# Redesigning a nanobody against a helicase-associated domain

A site that combines an exposed strand edge, nonpolar helix surfaces and acidic side chains poses a mixed chemical problem: a binder must displace water without leaving polar groups unpaired. The target here, a helicase-associated domain-containing protein from Streptomycetaceae, presented such a site.

Target sequence: MVYCIEKLGRGSGAFERGVAALAQYKNRASSLTAPRSHVEHLEDRTEVKLGVFLSNTKSRRAKLTEDKLQALADLGLHWP

Starting nanobody: DVQLVESGGGLVHPGGSLRLSCAASGRTSSLKYMGWFRQAPGKDREFVAAIRLKYGLIYYADSVQGRFTISRDNDKNSVYLQMNSLKPEDTAVYYCAASVKYGPPGKDFPADYWGRGTQVTVSS

Structure prediction before any mutation:
């Protein structure tokens, strides 16, 4: 199965922008791993610090809602 | 408690375009995904495209990637399928589907609700 990022509208939250950036990065790089310093540029010119997003999300994973965990799982992102 | 109504099907020549619409009504706040399946005569129903209503992740079957575009209207719980560069093998009944369950879209898309379908015919 192949997937693409949806273009984000104004007013998107930080988690929504992080997920869009991760999906875009995965499609381009075929990877869910990015350097901590990596910044992803969305089509609406939003800059997302994807490396930081991945690190923070991992650190806070026990506090993520099921909806957020499942969105990350849709992209194949899991942590032991 | 959720109804799905498709529209936009029809007859087109190869290379043509159609835009399908699906309007969801009823208790739509629990929906996680909306999407499209299709079924040609004598064949199994096949996944076409889906969108995760929260966060906007989009999924396509390989056979339609680059030719079909799924989109949605946030205010109406409606989804659209823009079908370009249509081929005879795209001929099928297209069904809108929706799910209240999580799971990766595709063949095993966990649809809970189905529309009645709309016919798309691509013929010379």
């Amino acid at each position: 199965m192949v997937y693409c990022i949806e273009k984000l509208g104004r007013g998107s939250g930080a988690f929504e922008r992080g997920v869009a950036a991760l999906a875009q990065y995965k499609n381009r790089a075929s990877s869910l791993t990015a350097p901590r310093s990596h910044v992803e540029h969305l089509e609406d010119r939003t800059e997302v610090k994807l490396g930081v997003f991945l690190s923070n999300t991992k650190s806070r994973r026990a506090k993520l809602t099921e909806d957020k965990l499942q969105a990350l799982a849709d992209l194949g992102l899991h942590w032991p | 408690d959720v109804q799905l109504v498709e529209s936009g099907g029809g007859l087109v020549h190869p290379g043509g375009s159609l835009r399908l619409s699906c309007a969801a009504s009823g208790r739509t706040s629990s929906l996680k995904y909306m999407g499209w399946f299709r079924q040609a005569p004598g064949k199994d129903r096949e996944f076409v495209a889906a969108i995760r209503l929260k966060y906007g992740l989009i999924y396509y079957a390989d056979s339609v990637q680059g030719r079909f575009t799924i989109s949605r209207d946030n205010d109406k719980n409606s989804v659209y399928l823009q079908m370009n560069s249509l081929k005879p093998e795209d001929t099928a009944v297209y069904y809108c589907a929706a799910s209240v369950k999580y799971g990766p879209p595709g063949k095993d898309f966990p649809a809970d609700y189905w529309g009645r379908g709309t016919q798309v015919t691509v013929s010379s």

All structures and outcomes were computed rather than measured, with each effect judged by comparing predicted interfaces. Each design was made from, and compared with, the best so far, called the reference. Mutations always refer to the nanobody, and numbering is sequential along each chain rather than by an antibody scheme.

1. I58V+Y102D changed I58 in CDR2, which lay against target C4 and E6, and Y102 in CDR3, which touched target E66, D67 and Q70. The pair was predicted to be harmless but offered no gain, so the reference stayed. V58 kept the backbone hydrogen bond to C4, while D102 touched only Q70, suggesting that the ring was dispensable.

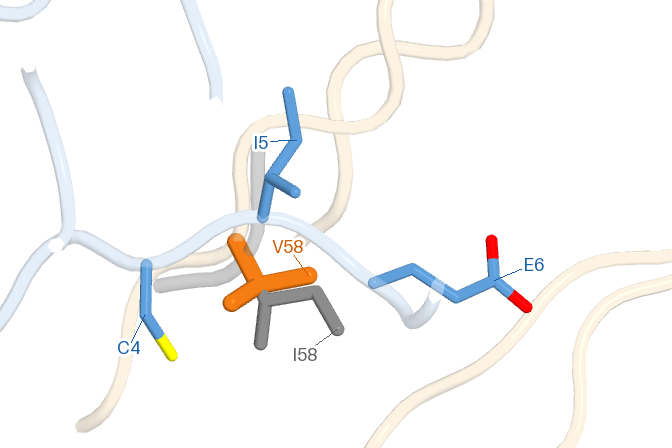
I58V beside target C4, I5 and E6, with the old side chain gray, the new one orange and target residues blue. Throughout, dashed lines are the polar contacts of just the one model drawn; the text counts only contacts that most of the models share.

2. Y55P+L57H replaced a CDR2 ring nestled among target F15, E16, D67, K68 and A71, and a leucine touching target V19 and L75. The design ranked far worse and could not be placed reliably. Lost nonpolar contact or a proline-distorted loop could have been responsible.

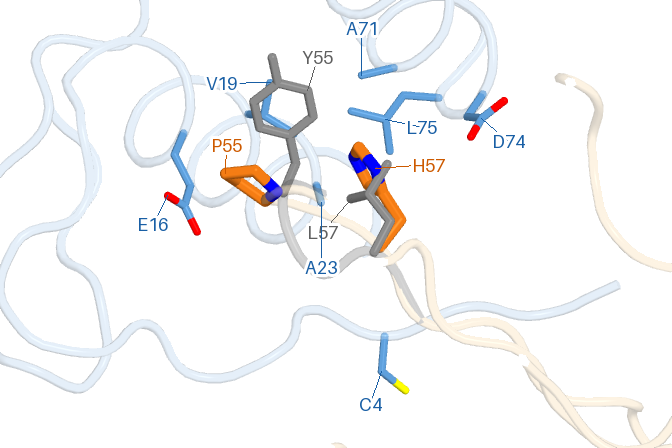
Y55P+L57H laid onto the reference pose, near target residues including E16, V19, A71 and L75.

3. Y33P+R52S removed a hydrogen bond and a salt bridge, respectively, to target D74. This was predicted to diminish binding greatly. No dependable pose emerged, although proline may have disturbed CDR1.

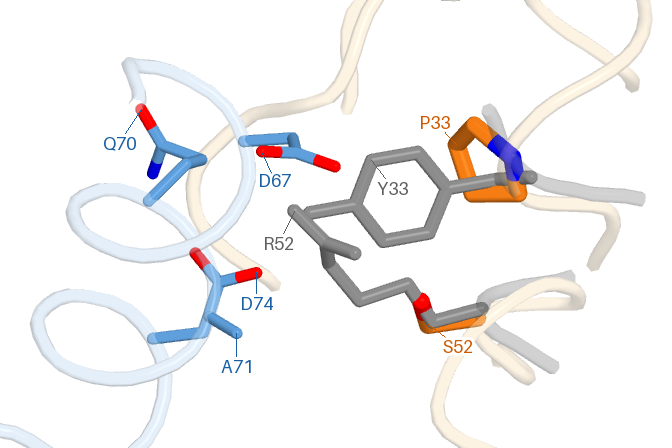
Y33P+R52S with target D67, Q70, A71 and D74.

4. Y33R+Y55R replaced the tyrosine bonded to target D74 and the one reaching target F15 and A71. The pair was predicted to be harmful, and the binding geometry was uncertain. Nearby acids apparently did not make arginine an adequate substitute for both rings.

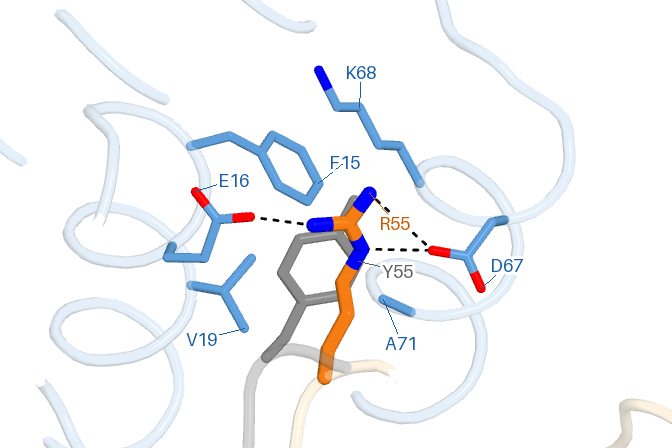
Y55R among target F15, E16, V19, D67, K68 and A71.

5. R52L+P104G changed an arginine that contacted target A71, D74 and the D67 backbone, and a proline that grazed D74. The design ranked better and became the reference. L52 still rested on A71, and nanobody Y33 gained a hydrogen bond to target Q70. Leucine may have suited the nonpolar A71, or glycine may have relaxed CDR3.

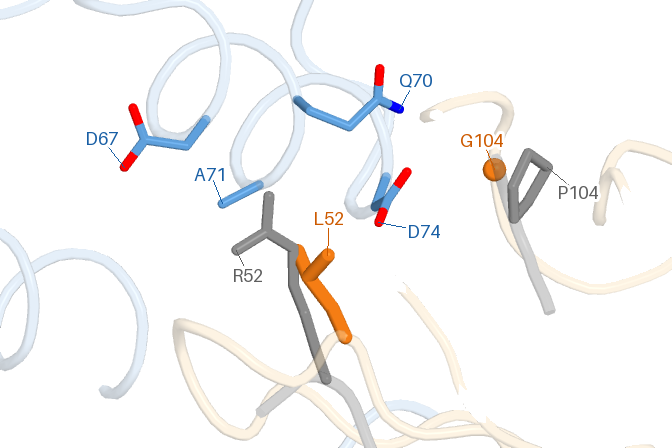
R52L+P104G near target D67, Q70, A71 and D74.

6. K54L+G106S altered a lysine salt-bridged to target D67 and a glycine with no consistent partner. The combination was predicted to be severely damaging and left the pose unresolved. Losing the charge pair was a plausible cause, though serine could also have constrained CDR3.

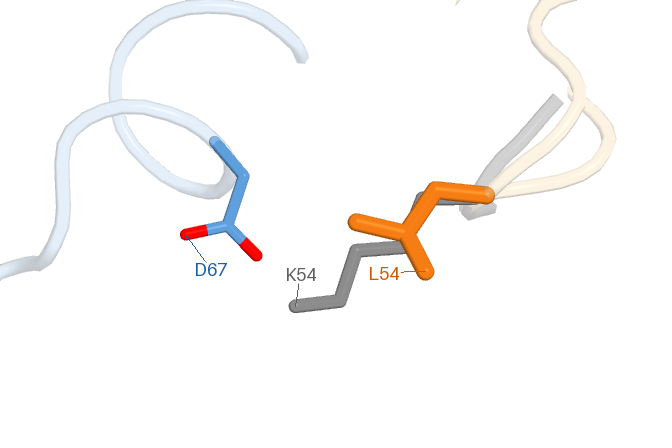
K54L laid onto the reference pose beside target D67.

7. In I51L+Y59D+Y102H, the old residues had respectively brushed target E6, engaged target Y3 and D74, and covered target E66, D67 and Q70. The design ranked worse. It adopted a different pose, with H102 hydrogen-bonded to D74 and neither L51 nor D59 in stable contact. D74 may have repelled the new aspartate.

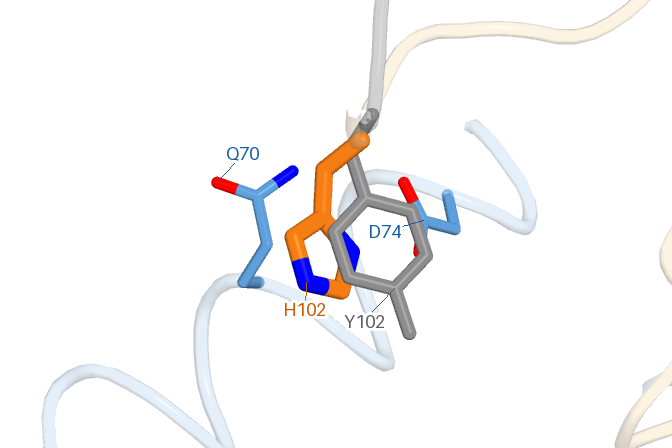
Y102H with target Q70 and D74, the old binder laid onto the new pose.

8. Y55F+I58L removed a hydroxyl bonded to target D67 and reshaped the side chain over target C4 and E6. The pair was predicted to be tolerated, leaving the ranking about level and the reference unchanged. F55 kept the ring's neighbours, and L58 also reached target I5. The hydroxyl therefore seemed unnecessary.

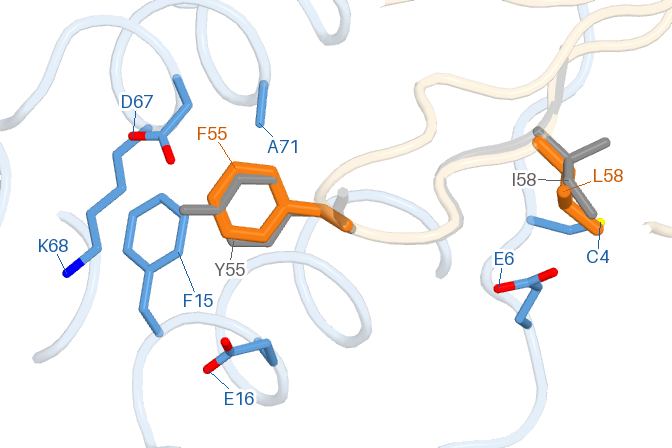
Y55F+I58L with target C4, E6, F15, E16, D67, K68 and A71.

9. Y55F+Y59R+K107H removed the same hydroxyl, replaced the tyrosine on target Y3 and D74, and changed a lysine lacking regular contact. Predicted to boost binding, it became the reference. R59 touched target M1, Y3 and D74, while H107 had no settled partner. Nanobody L57 gained target A71, and P105 reached target H78. Positive charge near D74 may have helped, but no mutation was isolated.

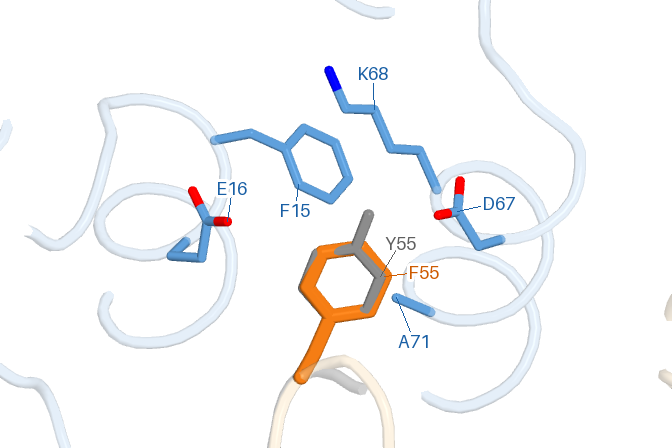
Y55F among target F15, E16, D67, K68 and A71.

10. F55K+L57I changed the ring between target F15 and A71 and the leucine on target I5, A71 and L75. Predicted binding was sharply diminished, with no trustworthy pose. Charge in a partly nonpolar site, or isoleucine's branching next to the backbone, may have fitted poorly.

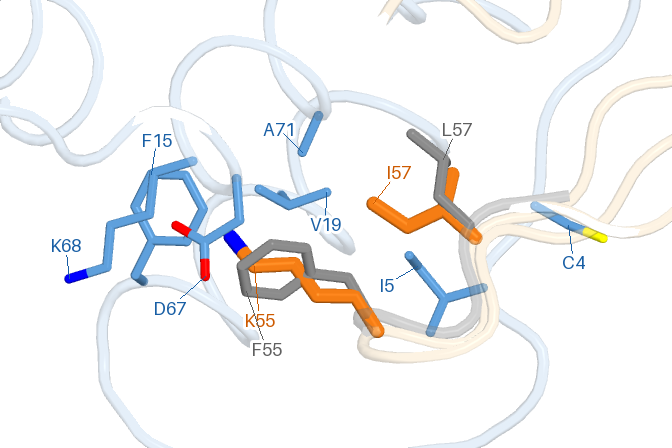
F55K+L57I laid onto the reference pose, near target residues including I5, F15, V19 and A71.

11. F55R+Y102F replaced that same ring and trimmed the tyrosine on target E66, D67 and Q70. The design ranked far worse, and its placement was uncertain. Since design 1 had tolerated a more drastic change at 102, R55 was the likelier cause.

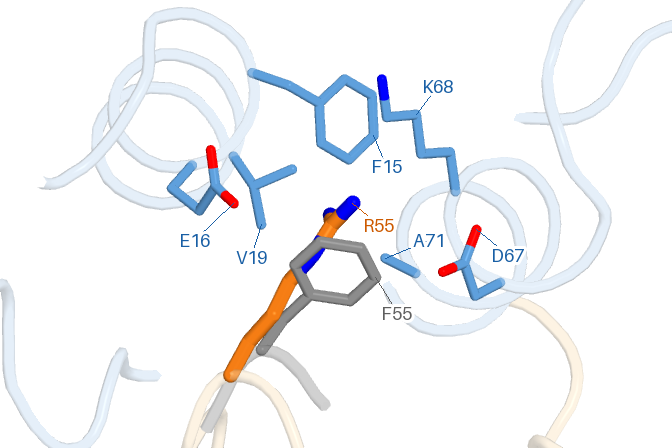
F55R laid onto the reference pose among target F15, E16, V19, D67, K68 and A71.

12. R59P+Y102F combined the same trimming with replacement of the arginine on target M1, Y3 and D74. This was predicted to be very harmful. P59 lost D74, and F102 lost target E66. Proline may also have strained the segment paired with the target strand.

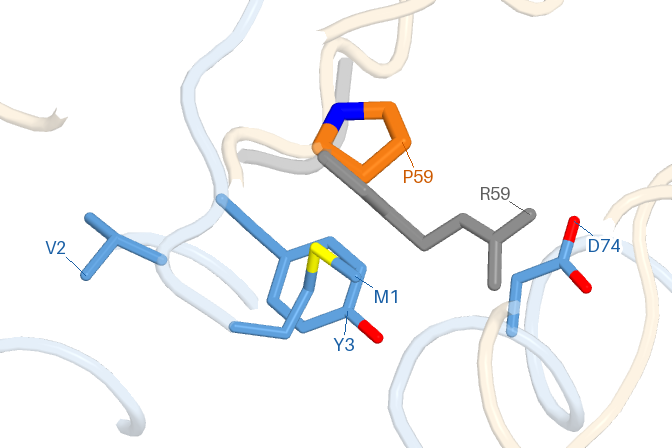
R59P beside target M1, V2, Y3 and D74.

13. I58T+G103E changed the isoleucine on target C4 and E6 and a glycine whose backbone bonded to target Q70. The design ranked worse. T58 exchanged packing against C4 for an added hydrogen bond to its backbone, and E103 sat near target D74. Reduced nonpolar contact and charge repulsion were both plausible costs.

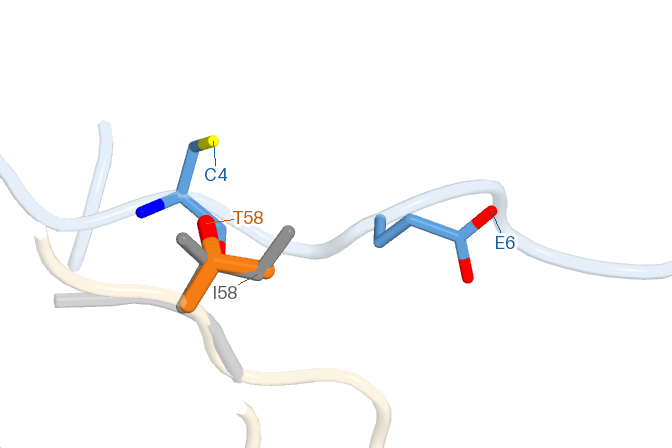
I58T beside target C4 and E6.

14. L57G+P105R removed the side chain contacting target I5, A71 and L75 and replaced the proline on target H78. The mutations were predicted to be highly damaging. R105 retained H78, but G57 only skimmed target C4 and I5, probably leaving a nonpolar hollow unfilled.

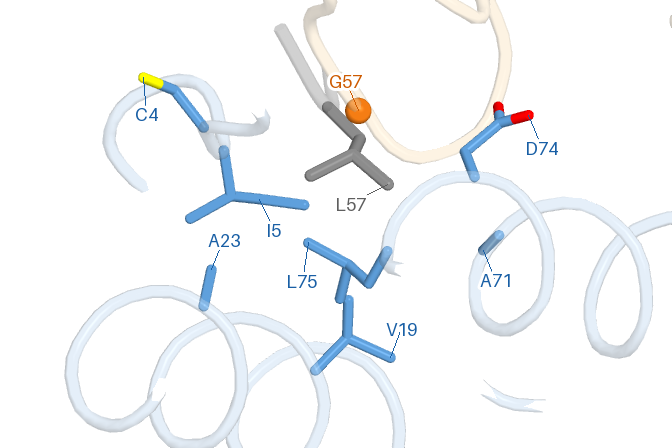
L57G with target C4, I5, V19, A23, A71, D74 and L75.

15. I58A+Y102M shortened the side chain on target C4 and E6 and replaced the ring on target E66, D67 and Q70. The pair was predicted to diminish binding. A58 kept only its backbone hydrogen bond, and M102 lost E66. Unlike valine or leucine, alanine was perhaps too small to cover C4.

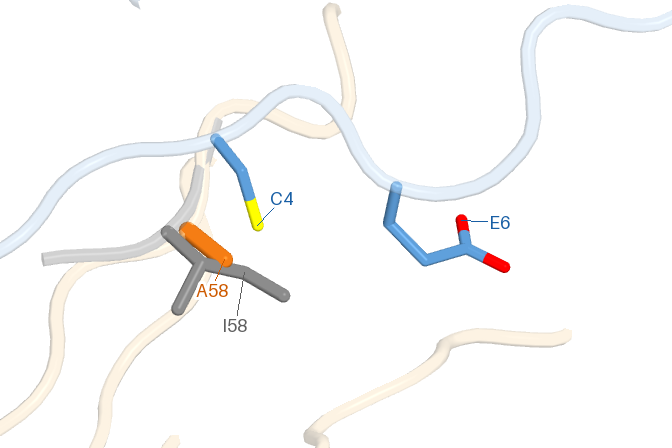
I58A beside target C4 and E6.

16. F55Y+L57Q restored the hydroxyl near target D67 and put an amide in place of the leucine on target I5, A71 and L75. The design ranked far worse and gave no convincing pose. Tyrosine had served in earlier references, so suspicion fell on polar Q57.

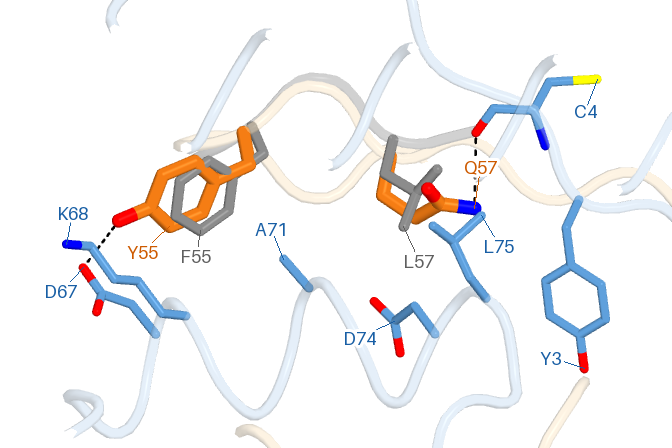
F55Y+L57Q with target Y3, C4, D67, K68, A71, D74 and L75.

17. Y33H+G103N changed the tyrosine hydrogen-bonded to target Q70 and D74 and the glycine bonded to Q70. The pair was predicted to be advantageous and was carried into the reference. H33 lay against both residues and bonded to D74, while N103 preserved the backbone bond. Nanobody K32 gained a salt bridge to target D67. The smaller ring may have let CDR1 settle closer, although N103 could have contributed.

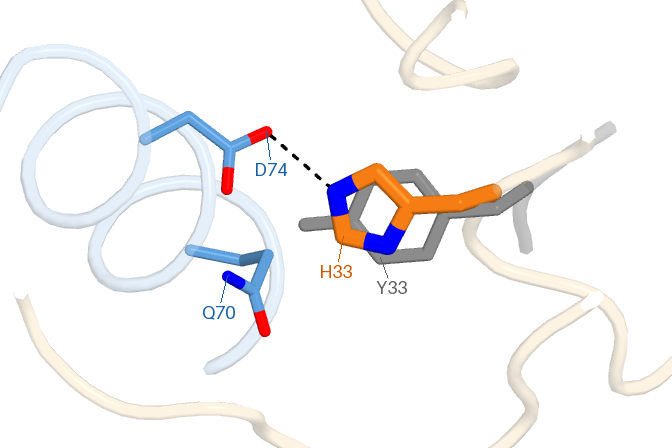
Y33H beside target Q70 and D74.

18. L57W+N103Y enlarged the leucine on target I5, V19, A71 and L75 and the asparagine bonded to target Q70. The result ranked far worse. Both new rings made additional contacts, including hydrogen bonds to target D74, which did not explain the decline. Crowding was possible, as nanobody K32 lost its salt bridge to target D67.

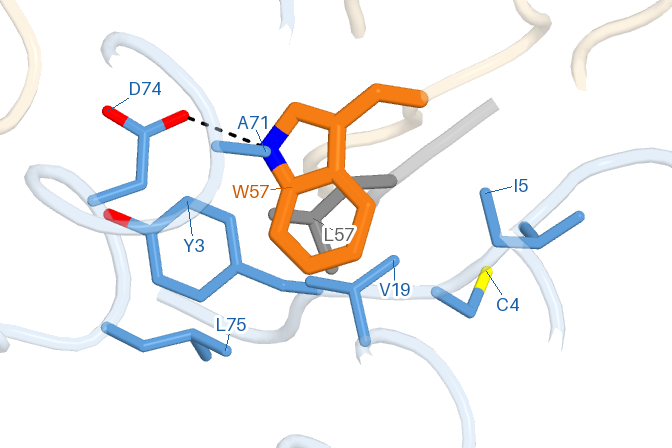
L57W among target Y3, C4, I5, V19, A71, D74 and L75.

19. L57G+Y102L removed that same leucine side chain and replaced the tyrosine now lying along target E66, L69, Q70 and A73. This was predicted to be strongly harmful, and no pose could be trusted. As in design 14, the vacancy at 57 was the likely cause.

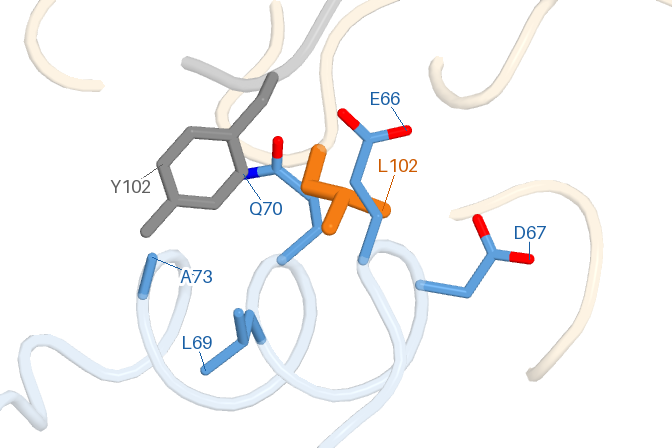
Y102L laid onto the reference pose near target E66, D67, L69, Q70 and A73.

The best overall was design 17, carrying Y33H+R52L+Y55F+Y59R+G103N+P104G+K107H. It ranked far better than the starting nanobody, although confidence in its predicted interface was only moderate.

Final nanobody: DVQLVESGGGLVHPGGSLRLSCAASGRTSSLKHMGWFRQAPGKDREFVAAILLKFGLIRYADSVQGRFTISRDNDKNSVYLQMNSLKPEDTAVYYCAASVKYNGPGHDFPADYWGRGTQVTVSS

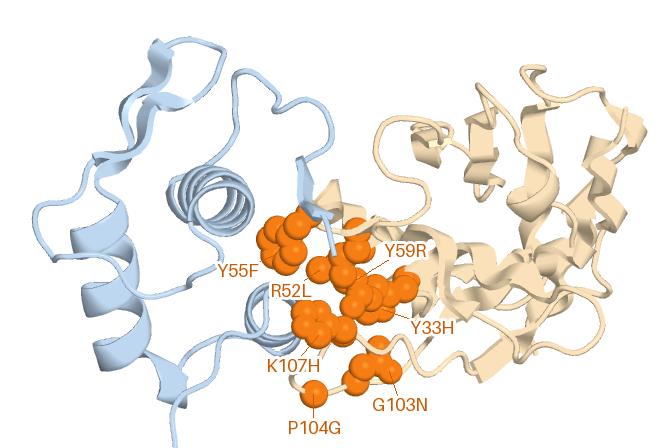
The final complex, with the target pale blue, the nanobody pale orange and side chains that differ from the start as orange spheres.

The predictions favored an interface centred on CDR2, with the backbones of nanobody G56, I58 and Y60 paired to target E6, C4 and V2. They favored an aromatic ring at 55 against target F15 and A71, leucine at 57 among target I5, V19, A71 and L75, and a branched nonpolar residue at 58 over target C4. Around this core, the preferred nanobody placed L52 on target A71, K32 and K54 by target D67, and H33 and R59 by target D74, while its CDR3 backbone bonded to target Q70 and A73.

The predictions disfavored positive charge at 55, every tested replacement of L57, alanine or threonine at 58, loss of K54, proline at 33, 55 or 59, and acids at 59 or 103 near target D74. Because mutations always came in combinations, these preferences remained inferences, best supported at positions 55 and 57.